Antibody variants against a helical face of tRNA 2-thiouridine synthesizing protein A

The surface covered by this antibody consisted mainly of helices and an adjoining loop on tRNA 2-thiouridine synthesizing protein A from Gammaproteobacteria. It mixed exposed hydrophobic side chains with charged ones. All structures and effects on binding described here were inferred by computation, and none was observed in an experiment.

Target sequence: MNNDQQEKTGVSIMNSDETGSVTIDTTGMRCPMPLLKLKQALNTIRAGECIQLVSTDAGSQRDIPAFIAMTNHELKQQCEREGEYRFWVIKGDAV

Starting antibody variable domains: VH: QVQLQESGAGLVKPSETLSLTCGVAGGSINLYAWSWIRQPPGKGLEWIGEISFSGYTNYNPSLKSRVTISVDTSKSQFSLKLSSVTAADTAVYYCARWQATLEHSARLDYWGQGTLVTVSS VL: DIQMTQSPSILSASVGDRVTITCRASQSIDIYLAWYQQKPGKAPTLVIYDATKLESGVPSRFSGTESGTEFTLTISSLQPDDFATYYCQQYYDNPVTFGQGTKLEIK

Predicted structure:
Amino acid sequence: MNNDQQEKTGVSIMNSDETGSVTIDTTGMRCPMPLLKLKQALNTIRAGECIQLVSTDAGSQRDIPAFIAMTNHELKQQCEREGEYRFWVIKGDAV
Amino acid sequence: QVQLQESGAGLVKPSETLSLTCGVAGGSINLYAWSWIRQPPGKGLEWIGEISFSGYTNYNPSLKSRVTISVDTSKSQFSLKLSSVTAADTAVYYCARWQATLEHSARLDYWGQGTLVTVSS
Amino acid sequence: DIQMTQSPSILSASVGDRVTITCRASQSIDIYLAWYQQKPGKAPTLVIYDATKLESGVPSRFSGTESGTEFTLTISSLQPDDFATYYCQQYYDNPVTFGQGTKLEIK
Repeated sequence: MNNDQQEKTGVSIMNSDETGSVTIDTTGMRCPMPLLKLKQALNTIRAGECIQLVSTDAGSQRDIPAFIAMTNHELKQQCEREGEYRFWVIKGDAV
Repeated sequence: QVQLQESGAGLVKPSETLSLTCGVAGGSINLYAWSWIRQPPGKGLEWIGEISFSGYTNYNPSLKSRVTISVDTSKSQFSLKLSSVTAADTAVYYCARWQATLEHSARLDYWGQGTLVTVSS
Repeated sequence: DIQMTQSPSILSASVGDRVTITCRASQSIDIYLAWYQQKPGKAPTLVIYDATKLESGVPSRFSGTESGTEFTLTISSLQPDDFATYYCQQYYDNPVTFGQGTKLEIK
């Protein structure tokens, strides 16, 4: 299921994550730890599988998209709620 | 073989702006964060702030109102501006790299040689 | 802010001695602690990161430990090149903070 979909009813609604994704909790960690943990986690999964990264570091909103743009990975969705930032990353094929 | 080198005026008048540049040679600015640290003569180290490769900044709250750090990736440089200086800002100023890789946690692995900035009074 | 308290401030020792320098964090910092060595007129250099991991090129006589909020740097057999000032640094939370330093002097 495409979890980029958001249902707007006058409030912010975050798409439910699909079952089977691995969640990496980096809440409370400062830059660049969320990026480091994401990079490590991507080495533990296969192409097409998904990681959900959770961060409380505001710099992640800039750093994570910038990192993914340098790779074959896909940033499927990102959101923010109350100082938590979530990123859903699909592992890309090795090129 | 990354090399960092601070440059800028070594003497700054009180109330003016201290301005330094760190040149990065032998490596890429990408996927790193870059810090400024200072050390008053005979004293310890104080973290001033950092900037990520994407331009996101974090500043020491004690200096935040006076500090601007910026990055120019096309020139492989990042910079420090500290406004409204006093004698208390006299220090050796270092630039340094946060290394972050899959195998290692973040750490300050390369430092510049440092440059003394004196605030004359 | 997380305060890092080093002890002792000055440590006098002889070549061949085993020395231990202590750093205490004012709150939990997990393993996110580094040790730096600084010689007069030079920039600090990284010795230990993540509390216990030896930076590449650093002699194996250097080691680090952690227990709760207490961290140590140990030099097992002091060499002439090891006389310097040592700083601990936490990088768990902003602002990044350093200990006050320990000057390791020849007795």

Residues were numbered sequentially along each chain, without a standard antibody scheme. In the starting model, the second heavy-chain binding loop, CDR-H2, lay against the target around Arg62 and Asp63, while heavy-chain Glu50 and light-chain Asn94 held the target's Arg30. Each design was made from and compared with the best one so far, called the reference.

Design 1, heavy-chain Leu102Asn/light-chain Val96Ile, was predicted to be harmless but no improvement, and the reference stayed. Leu102 had rested against target Gln40, and Val96 had only grazed target Arg30. Neither side chain seemed essential, although the variant could not be placed reliably enough to show what replaced those contacts.

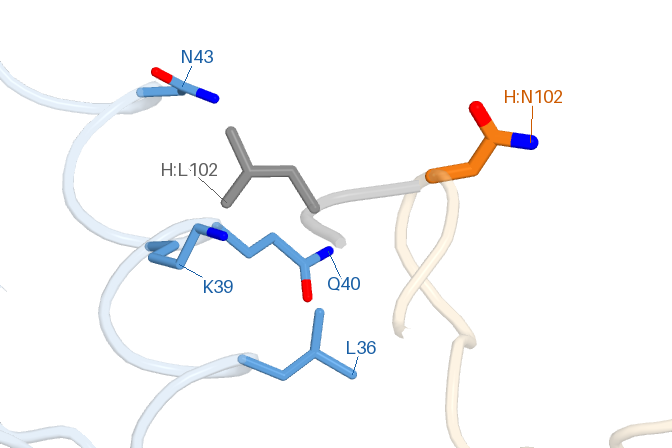
Heavy-chain Leu102Asn is overlaid on the reference pose near target Leu36, Lys39, Gln40 and Asn43, with the old side chain gray, the new one orange and the target's residues blue. Here and below, any dashes link polar atoms that lie close in one sampled model; the discussion ignores those that don't recur across predictions.

Design 2, heavy-chain Phe53Arg, gave a predicted loss. The phenylalanine had lain against Leu35, Asp63, Ala66 and Met70 of the target, a largely nonpolar patch. The variant had no dependable pose, but a flexible, charged arginine was probably a poor substitute for a ring that could shield this patch from water.

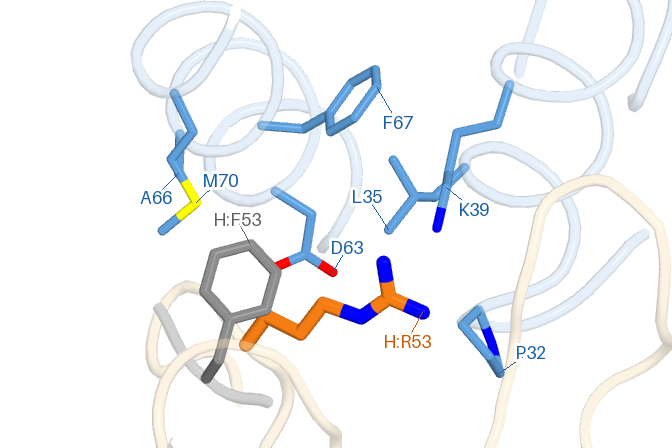
Heavy-chain Phe53Arg is overlaid on the reference pose near target Leu35, Asp63, Ala66, Phe67 and Met70.

In design 3, light-chain Val96Tyr was predicted to be harmful. Valine had sat just within reach of target Arg30. The much larger tyrosine may have crowded that arginine and its antibody partners, though the modelled complex was too uncertain to confirm this.

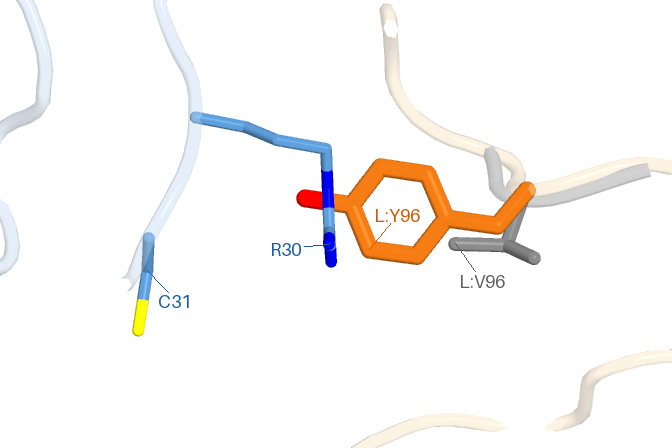
Light-chain Val96Tyr is overlaid on the reference pose beside target Arg30 and Cys31.

Design 4, light-chain Tyr91Ser, gave a predicted gain and became the reference. The tyrosine, in CDR-L3, had made only glancing contact with target Arg30, whereas the serine residue formed a hydrogen bond with it involving the backbone. Removing the bulky ring plausibly let the arginine and the loop approach each other more closely.

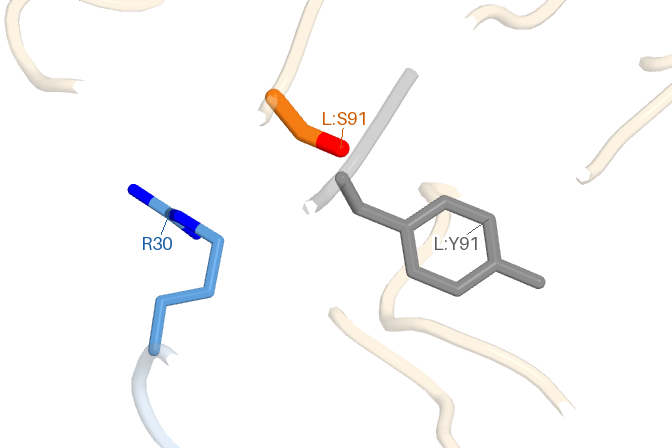
Light-chain Tyr91Ser is shown beside target Arg30.

Heavy-chain Ser52Thr/Tyr56Arg, design 5, produced a large predicted loss. Within CDR-H2, Ser52 had hydrogen-bonded to target Asp63, and Tyr56 had covered target Ala58 and Gly59. Threonine kept the hydroxyl but added a methyl group that might have disturbed its alignment, while arginine brought positive charge near target Arg62. The new contacts were uncertain, and either edit could have been responsible.

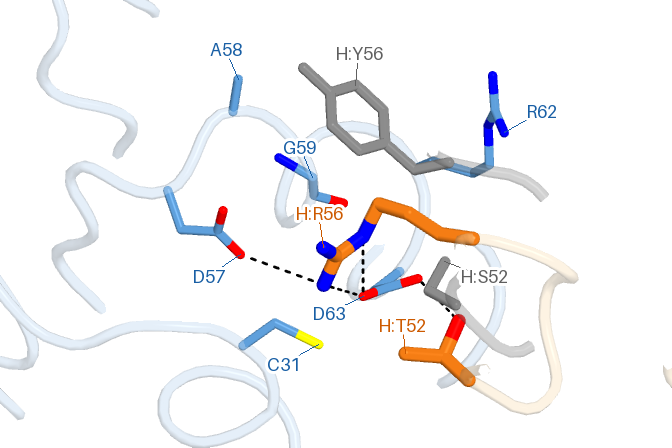
Heavy-chain Ser52Thr/Tyr56Arg is shown with target Ala58, Gly59, Arg62 and Asp63.

Design 6, heavy-chain Leu31Tyr/Leu102Thr, left predicted binding about level and was not kept. In CDR-H1, Leu31 had touched target Leu35, Lys39 and Phe67, and tyrosine exchanged the Lys39 contact for Met70. In CDR-H3, Thr102 retained a backbone hydrogen bond with target Lys37 and packing against Gln40, but gave up leucine's packing against Lys37 and its backbone bond with Gln40. Heavy-chain Tyr56 also gained contact with target Arg62. The edits may each have been harmless, or their effects may have cancelled.

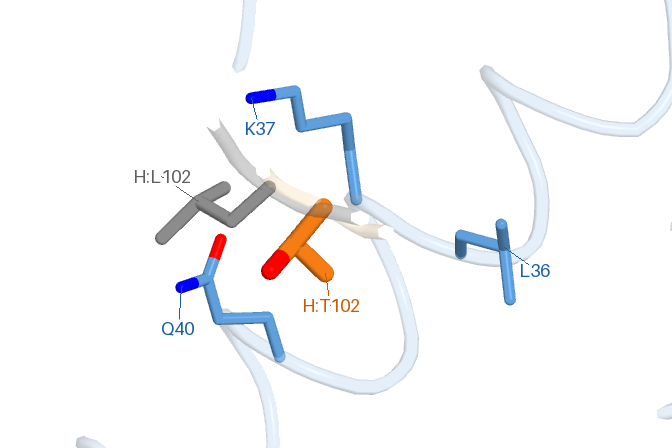
Heavy-chain Leu102Thr is shown with target Leu36, Lys37 and Gln40.

Design 7, heavy-chain Ser54Arg/Ala100Leu, was predicted to be very harmful. Ser54 had nestled against target Arg62 and Asp63, with a backbone hydrogen bond to the former and a hydrogen bond to the latter. Ala100 had touched target Met33. No trustworthy pose emerged, but both edits put large side chains where small ones had fitted closely, and arginine also risked repulsion from Arg62.

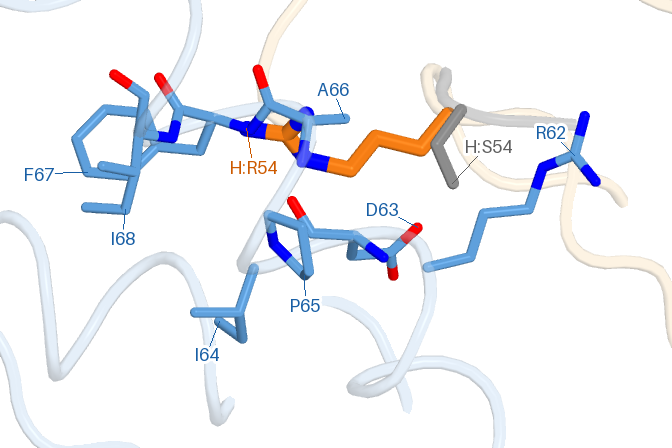
Heavy-chain Ser54Arg is overlaid on the reference pose near target Arg62, Asp63, Ala66 and Phe67.

For design 8, heavy-chain Leu31Ile/Ser54Arg, the prediction was a large loss. Isoleucine kept position 31 hydrophobic but altered the shape offered to target Leu35, Lys39 and Phe67, and the variant's placement was unresolved. Because Ser54Arg was shared with design 7, suspicion fell on disruption around target Arg62 and Asp63, although neither design isolated that edit.

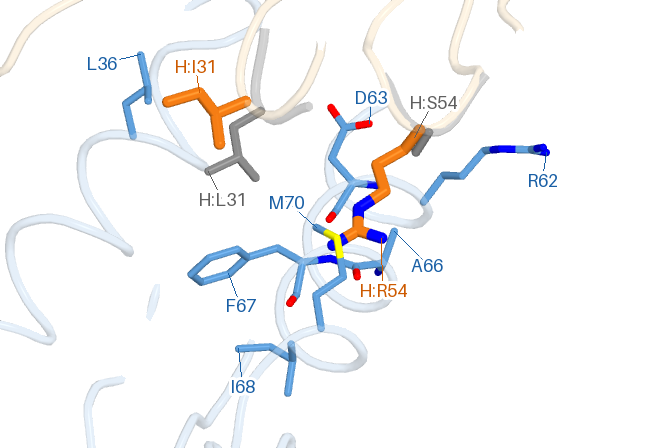
Heavy-chain Leu31Ile/Ser54Arg is overlaid on the reference pose near target Leu36, Arg62, Asp63, Phe67 and Met70.

Design 9, heavy-chain Ser54Glu/Ala106Gly, was predicted to be strongly harmful. Glutamate put a negative charge where serine had bonded to the negatively charged target Asp63. Ala106 had only brushed the target from Arg30 to Met33, though glycine could have loosened CDR-H3. The new contacts could not be assigned, but losses with either charge at position 54 suggested that serine's small size and hydroxyl mattered.

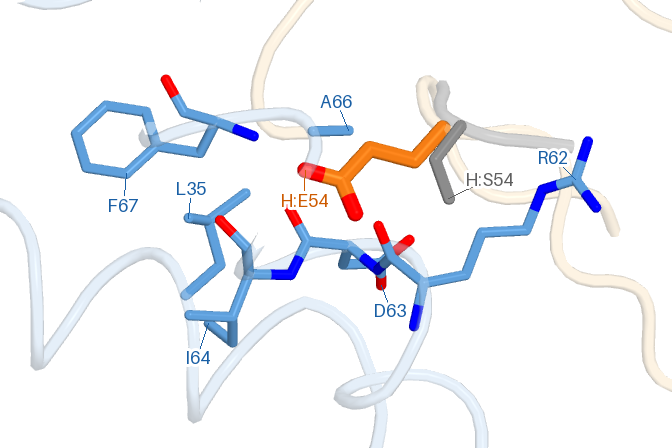
Heavy-chain Ser54Glu is overlaid on the reference pose near target Leu35, Arg62, Asp63 and Ala66.

Heavy-chain Ser52Leu/Gly55Ala, design 10, brought a large predicted loss. Leucine had no hydroxyl with which to preserve the hydrogen bond to target Asp63. Gly55 had scarcely met target Arg62, but glycine permits backbone turns that alanine resists. With no reliable pose, a missing bond and a distorted CDR-H2 both remained possible causes.

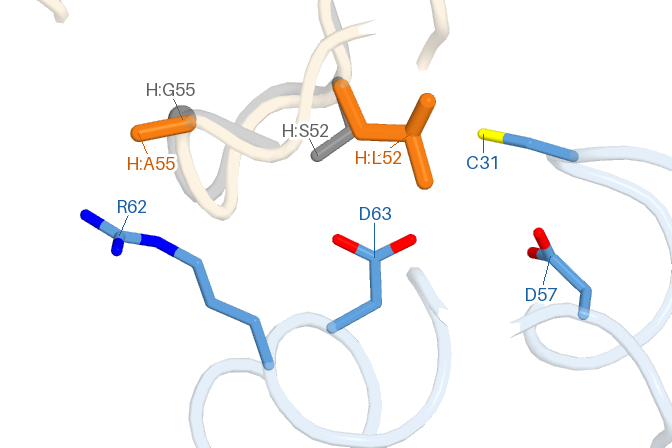
Heavy-chain Ser52Leu/Gly55Ala is overlaid on the reference pose near target Cys31, Asp57, Arg62 and Asp63.

Design 11 combined heavy-chain Leu31Phe/Trp98Tyr and was predicted to be very harmful. Leu31 had lain against target Leu35, Lys39 and Phe67, and Trp98 of CDR-H3 against target Arg30 and Pro32. One edit enlarged a hydrophobic side chain and the other shrank an aromatic one, and the uncertain model could not distinguish their effects.

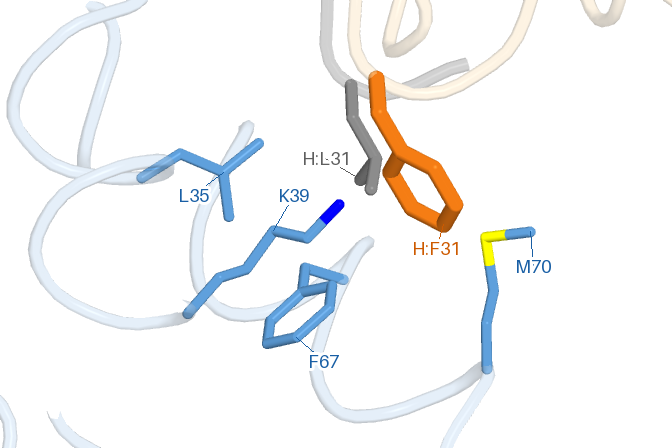
Heavy-chain Leu31Phe is shown with target Leu35, Lys39, Phe67 and Met70.

Design 12 combined heavy-chain Leu31Phe/light-chain Lys53Asn and was predicted to be helpful, so both edits entered the reference. Phe31 kept contact with target Leu35 and Phe67 and reached Met70 in place of Lys39, while heavy-chain Tyr56 picked up target Arg62. Light-chain position 53, in CDR-L2, had no consistent target contact before or after. A ring on the hydrophobic patch was the more direct explanation, but the light-chain edit could not be excluded. Indeed, Tyr31 had touched the same residues in design 6 without a net gain.

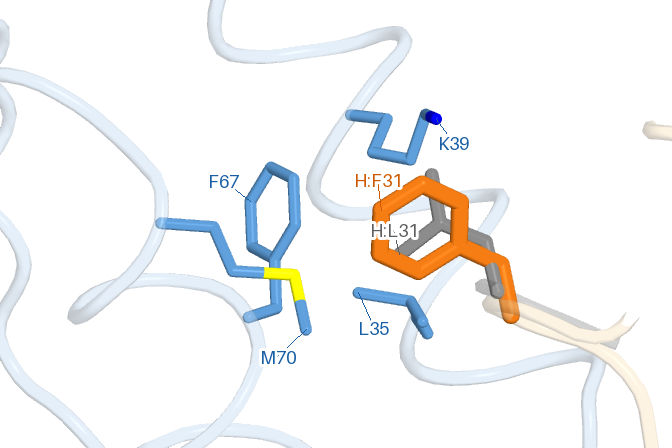
Heavy-chain Leu31Phe is shown beside target Leu35, Lys39, Phe67 and Met70.

In design 13, heavy-chain Trp98Tyr alone caused a large predicted loss. Tryptophan had pressed against target Arg30, which tyrosine hardly reached, and heavy-chain Tyr56 lost its contact with target Arg62. The broad indole ring probably supported the target's loop in a way that the smaller ring could not. This result also made Trp98Tyr the likely cause of the loss in design 11.

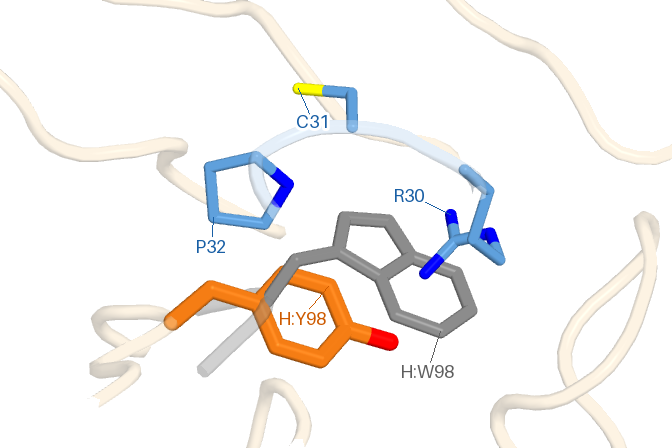
Heavy-chain Trp98Tyr is shown with target Arg30, Cys31 and Pro32.

Design 14, heavy-chain Tyr56Arg/Leu102Glu, was predicted to be severely harmful. Tyr56 had covered target Ala58, Gly59 and Arg62, while Leu102 had touched target Leu36 and Gln40 and made a backbone hydrogen bond with Lys37. The variant found no convincing pose. Arginine may have been repelled by Arg62, and partly burying a glutamate could also have been costly, even though uncharged polar residues had seemed tolerable at position 102.

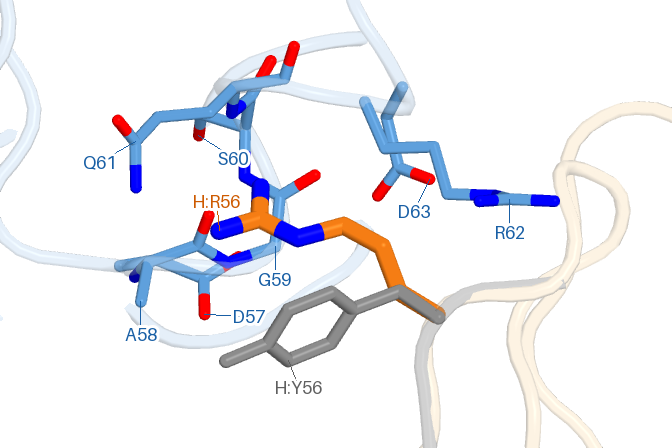
Heavy-chain Tyr56Arg is overlaid on the reference pose along target Asp57 to Asp63.

With heavy-chain Ser54Gly/Tyr56Arg, design 15 showed a large predicted loss. Glycine removed the hydroxyl that had bonded to target Asp63, and arginine again replaced the ring lying beside target Arg62. The resulting contacts were unclear. Every design containing Tyr56Arg had fared much worse than its reference, which argued against arginine there, although it had always come with another edit.

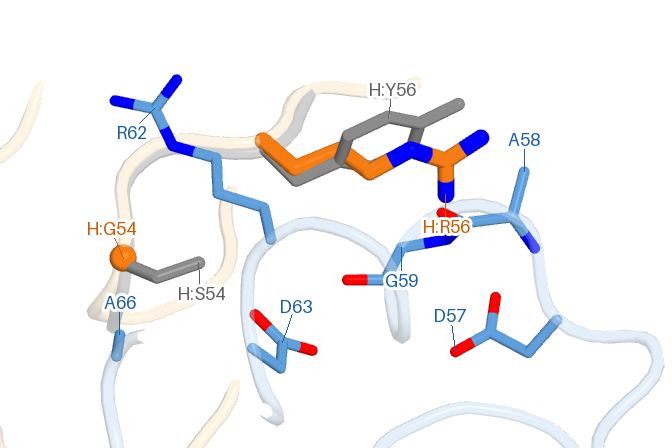
Heavy-chain Ser54Gly/Tyr56Arg is overlaid on the reference pose near target Ala58, Gly59, Arg62 and Asp63.

With heavy-chain Tyr56Thr/Ser105Leu, design 16 showed a large predicted gain and became the reference. Thr56 gave up contact with target Ala58 and Arg62 but stayed against Gly59 and formed a hydrogen bond to Asp63, joining heavy-chain Ser52 and Ser54 around that carboxylate. In CDR-H3, Ser105 had only skimmed target Met33, whereas leucine packed against it. Contact with target Gln40 also passed from heavy-chain Leu102 to Thr101. Both edits matched the local chemistry, a hydroxyl for an acid and a hydrocarbon for a methionine, so neither could take sole credit.

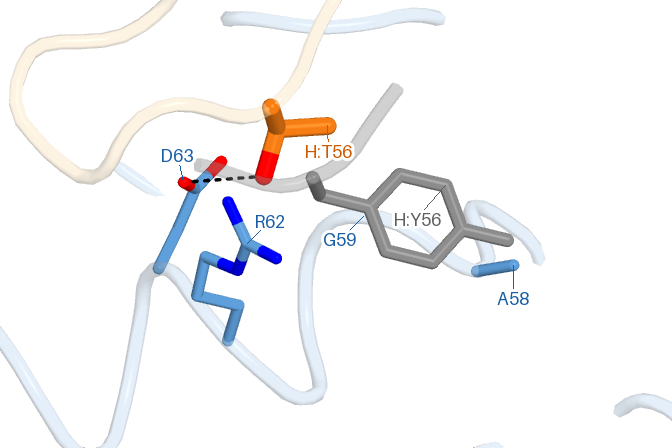
Heavy-chain Tyr56Thr is shown with target Ala58, Gly59, Arg62 and Asp63.

Design 17, heavy-chain Ala100Tyr/light-chain Val96Asp, was predicted to be very harmful. Ala100 had fitted against target Leu36, and Val96 had lightly touched target Arg30. Tyrosine may have been too bulky, as leucine may have been in design 7. Aspartate might have been expected to attract Arg30, but an enclosed charge needs precise pairing to repay the loss of surrounding water. No reliable pose was available to test either explanation.

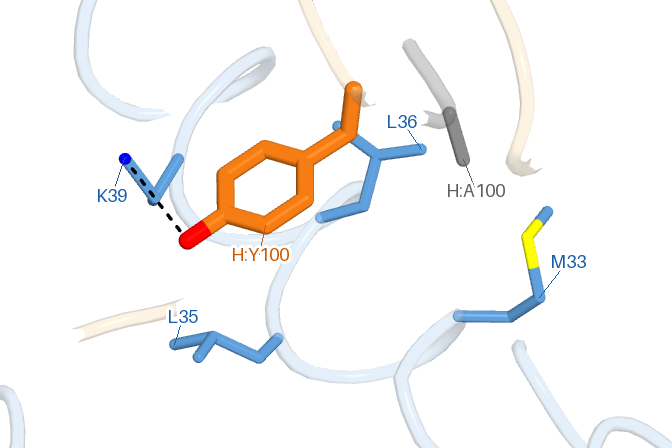
Heavy-chain Ala100Tyr is shown with target Met33, Leu35, Leu36 and Lys39.

Design 16 was the best overall, with a large predicted gain over the start and a confidently modelled interface. It carried heavy-chain Leu31Phe/Tyr56Thr/Ser105Leu and light-chain Lys53Asn/Tyr91Ser.

Final antibody variable domains: VH: QVQLQESGAGLVKPSETLSLTCGVAGGSINFYAWSWIRQPPGKGLEWIGEISFSGTTNYNPSLKSRVTISVDTSKSQFSLKLSSVTAADTAVYYCARWQATLEHLARLDYWGQGTLVTVSS VL: DIQMTQSPSILSASVGDRVTITCRASQSIDIYLAWYQQKPGKAPTLVIYDATNLESGVPSRFSGTESGTEFTLTISSLQPDDFATYYCQQSYDNPVTFGQGTKLEIK

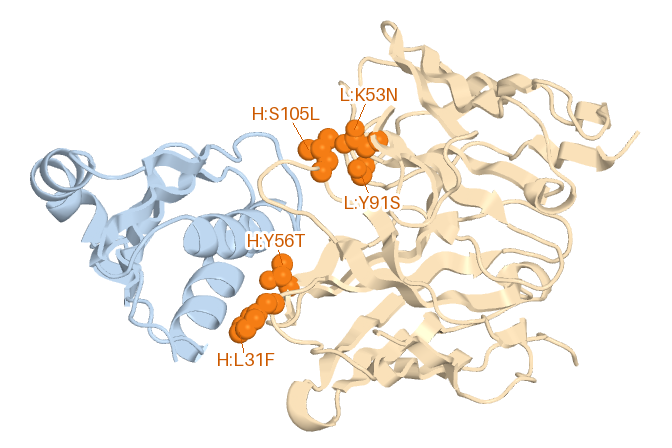
The whole final complex is shown with the target pale blue, the antibody pale orange and the side chains that differ from the start as orange spheres.

Taken together, the predictions favored small hydroxyl-bearing side chains around target Asp63, namely serine at heavy-chain positions 52 and 54 and threonine at 56. Next to them, they favored phenylalanine at heavy-chain positions 31 and 53 to cover the patch formed by target Leu35, Ala66, Phe67 and Met70. On the target's loop, Arg30 was held by a salt bridge from heavy-chain Glu50 and a hydrogen bond from light-chain Asn94, neither of which was varied. That loop was best served by tryptophan at heavy-chain position 98, against target Pro32 in the final model, and a small residue at light-chain position 91.

In heavy-chain CDR-H3, the favored arrangement placed a hydrophobic Leu105 on target Met33 and a compact Ala100 on target Leu36, with backbone hydrogen bonds to target Lys37 and some apparent latitude for uncharged side chains at position 102. The clearest things to avoid, each tested alone, were arginine at heavy-chain position 53 and tyrosine at heavy-chain position 98 or light-chain position 96. With less certainty, because the edits came in pairs, the predictions also disfavored enlarging heavy-chain positions 52 or 100, replacing heavy-chain Ser54, and placing arginine at heavy-chain position 56 or aspartate at light-chain position 96.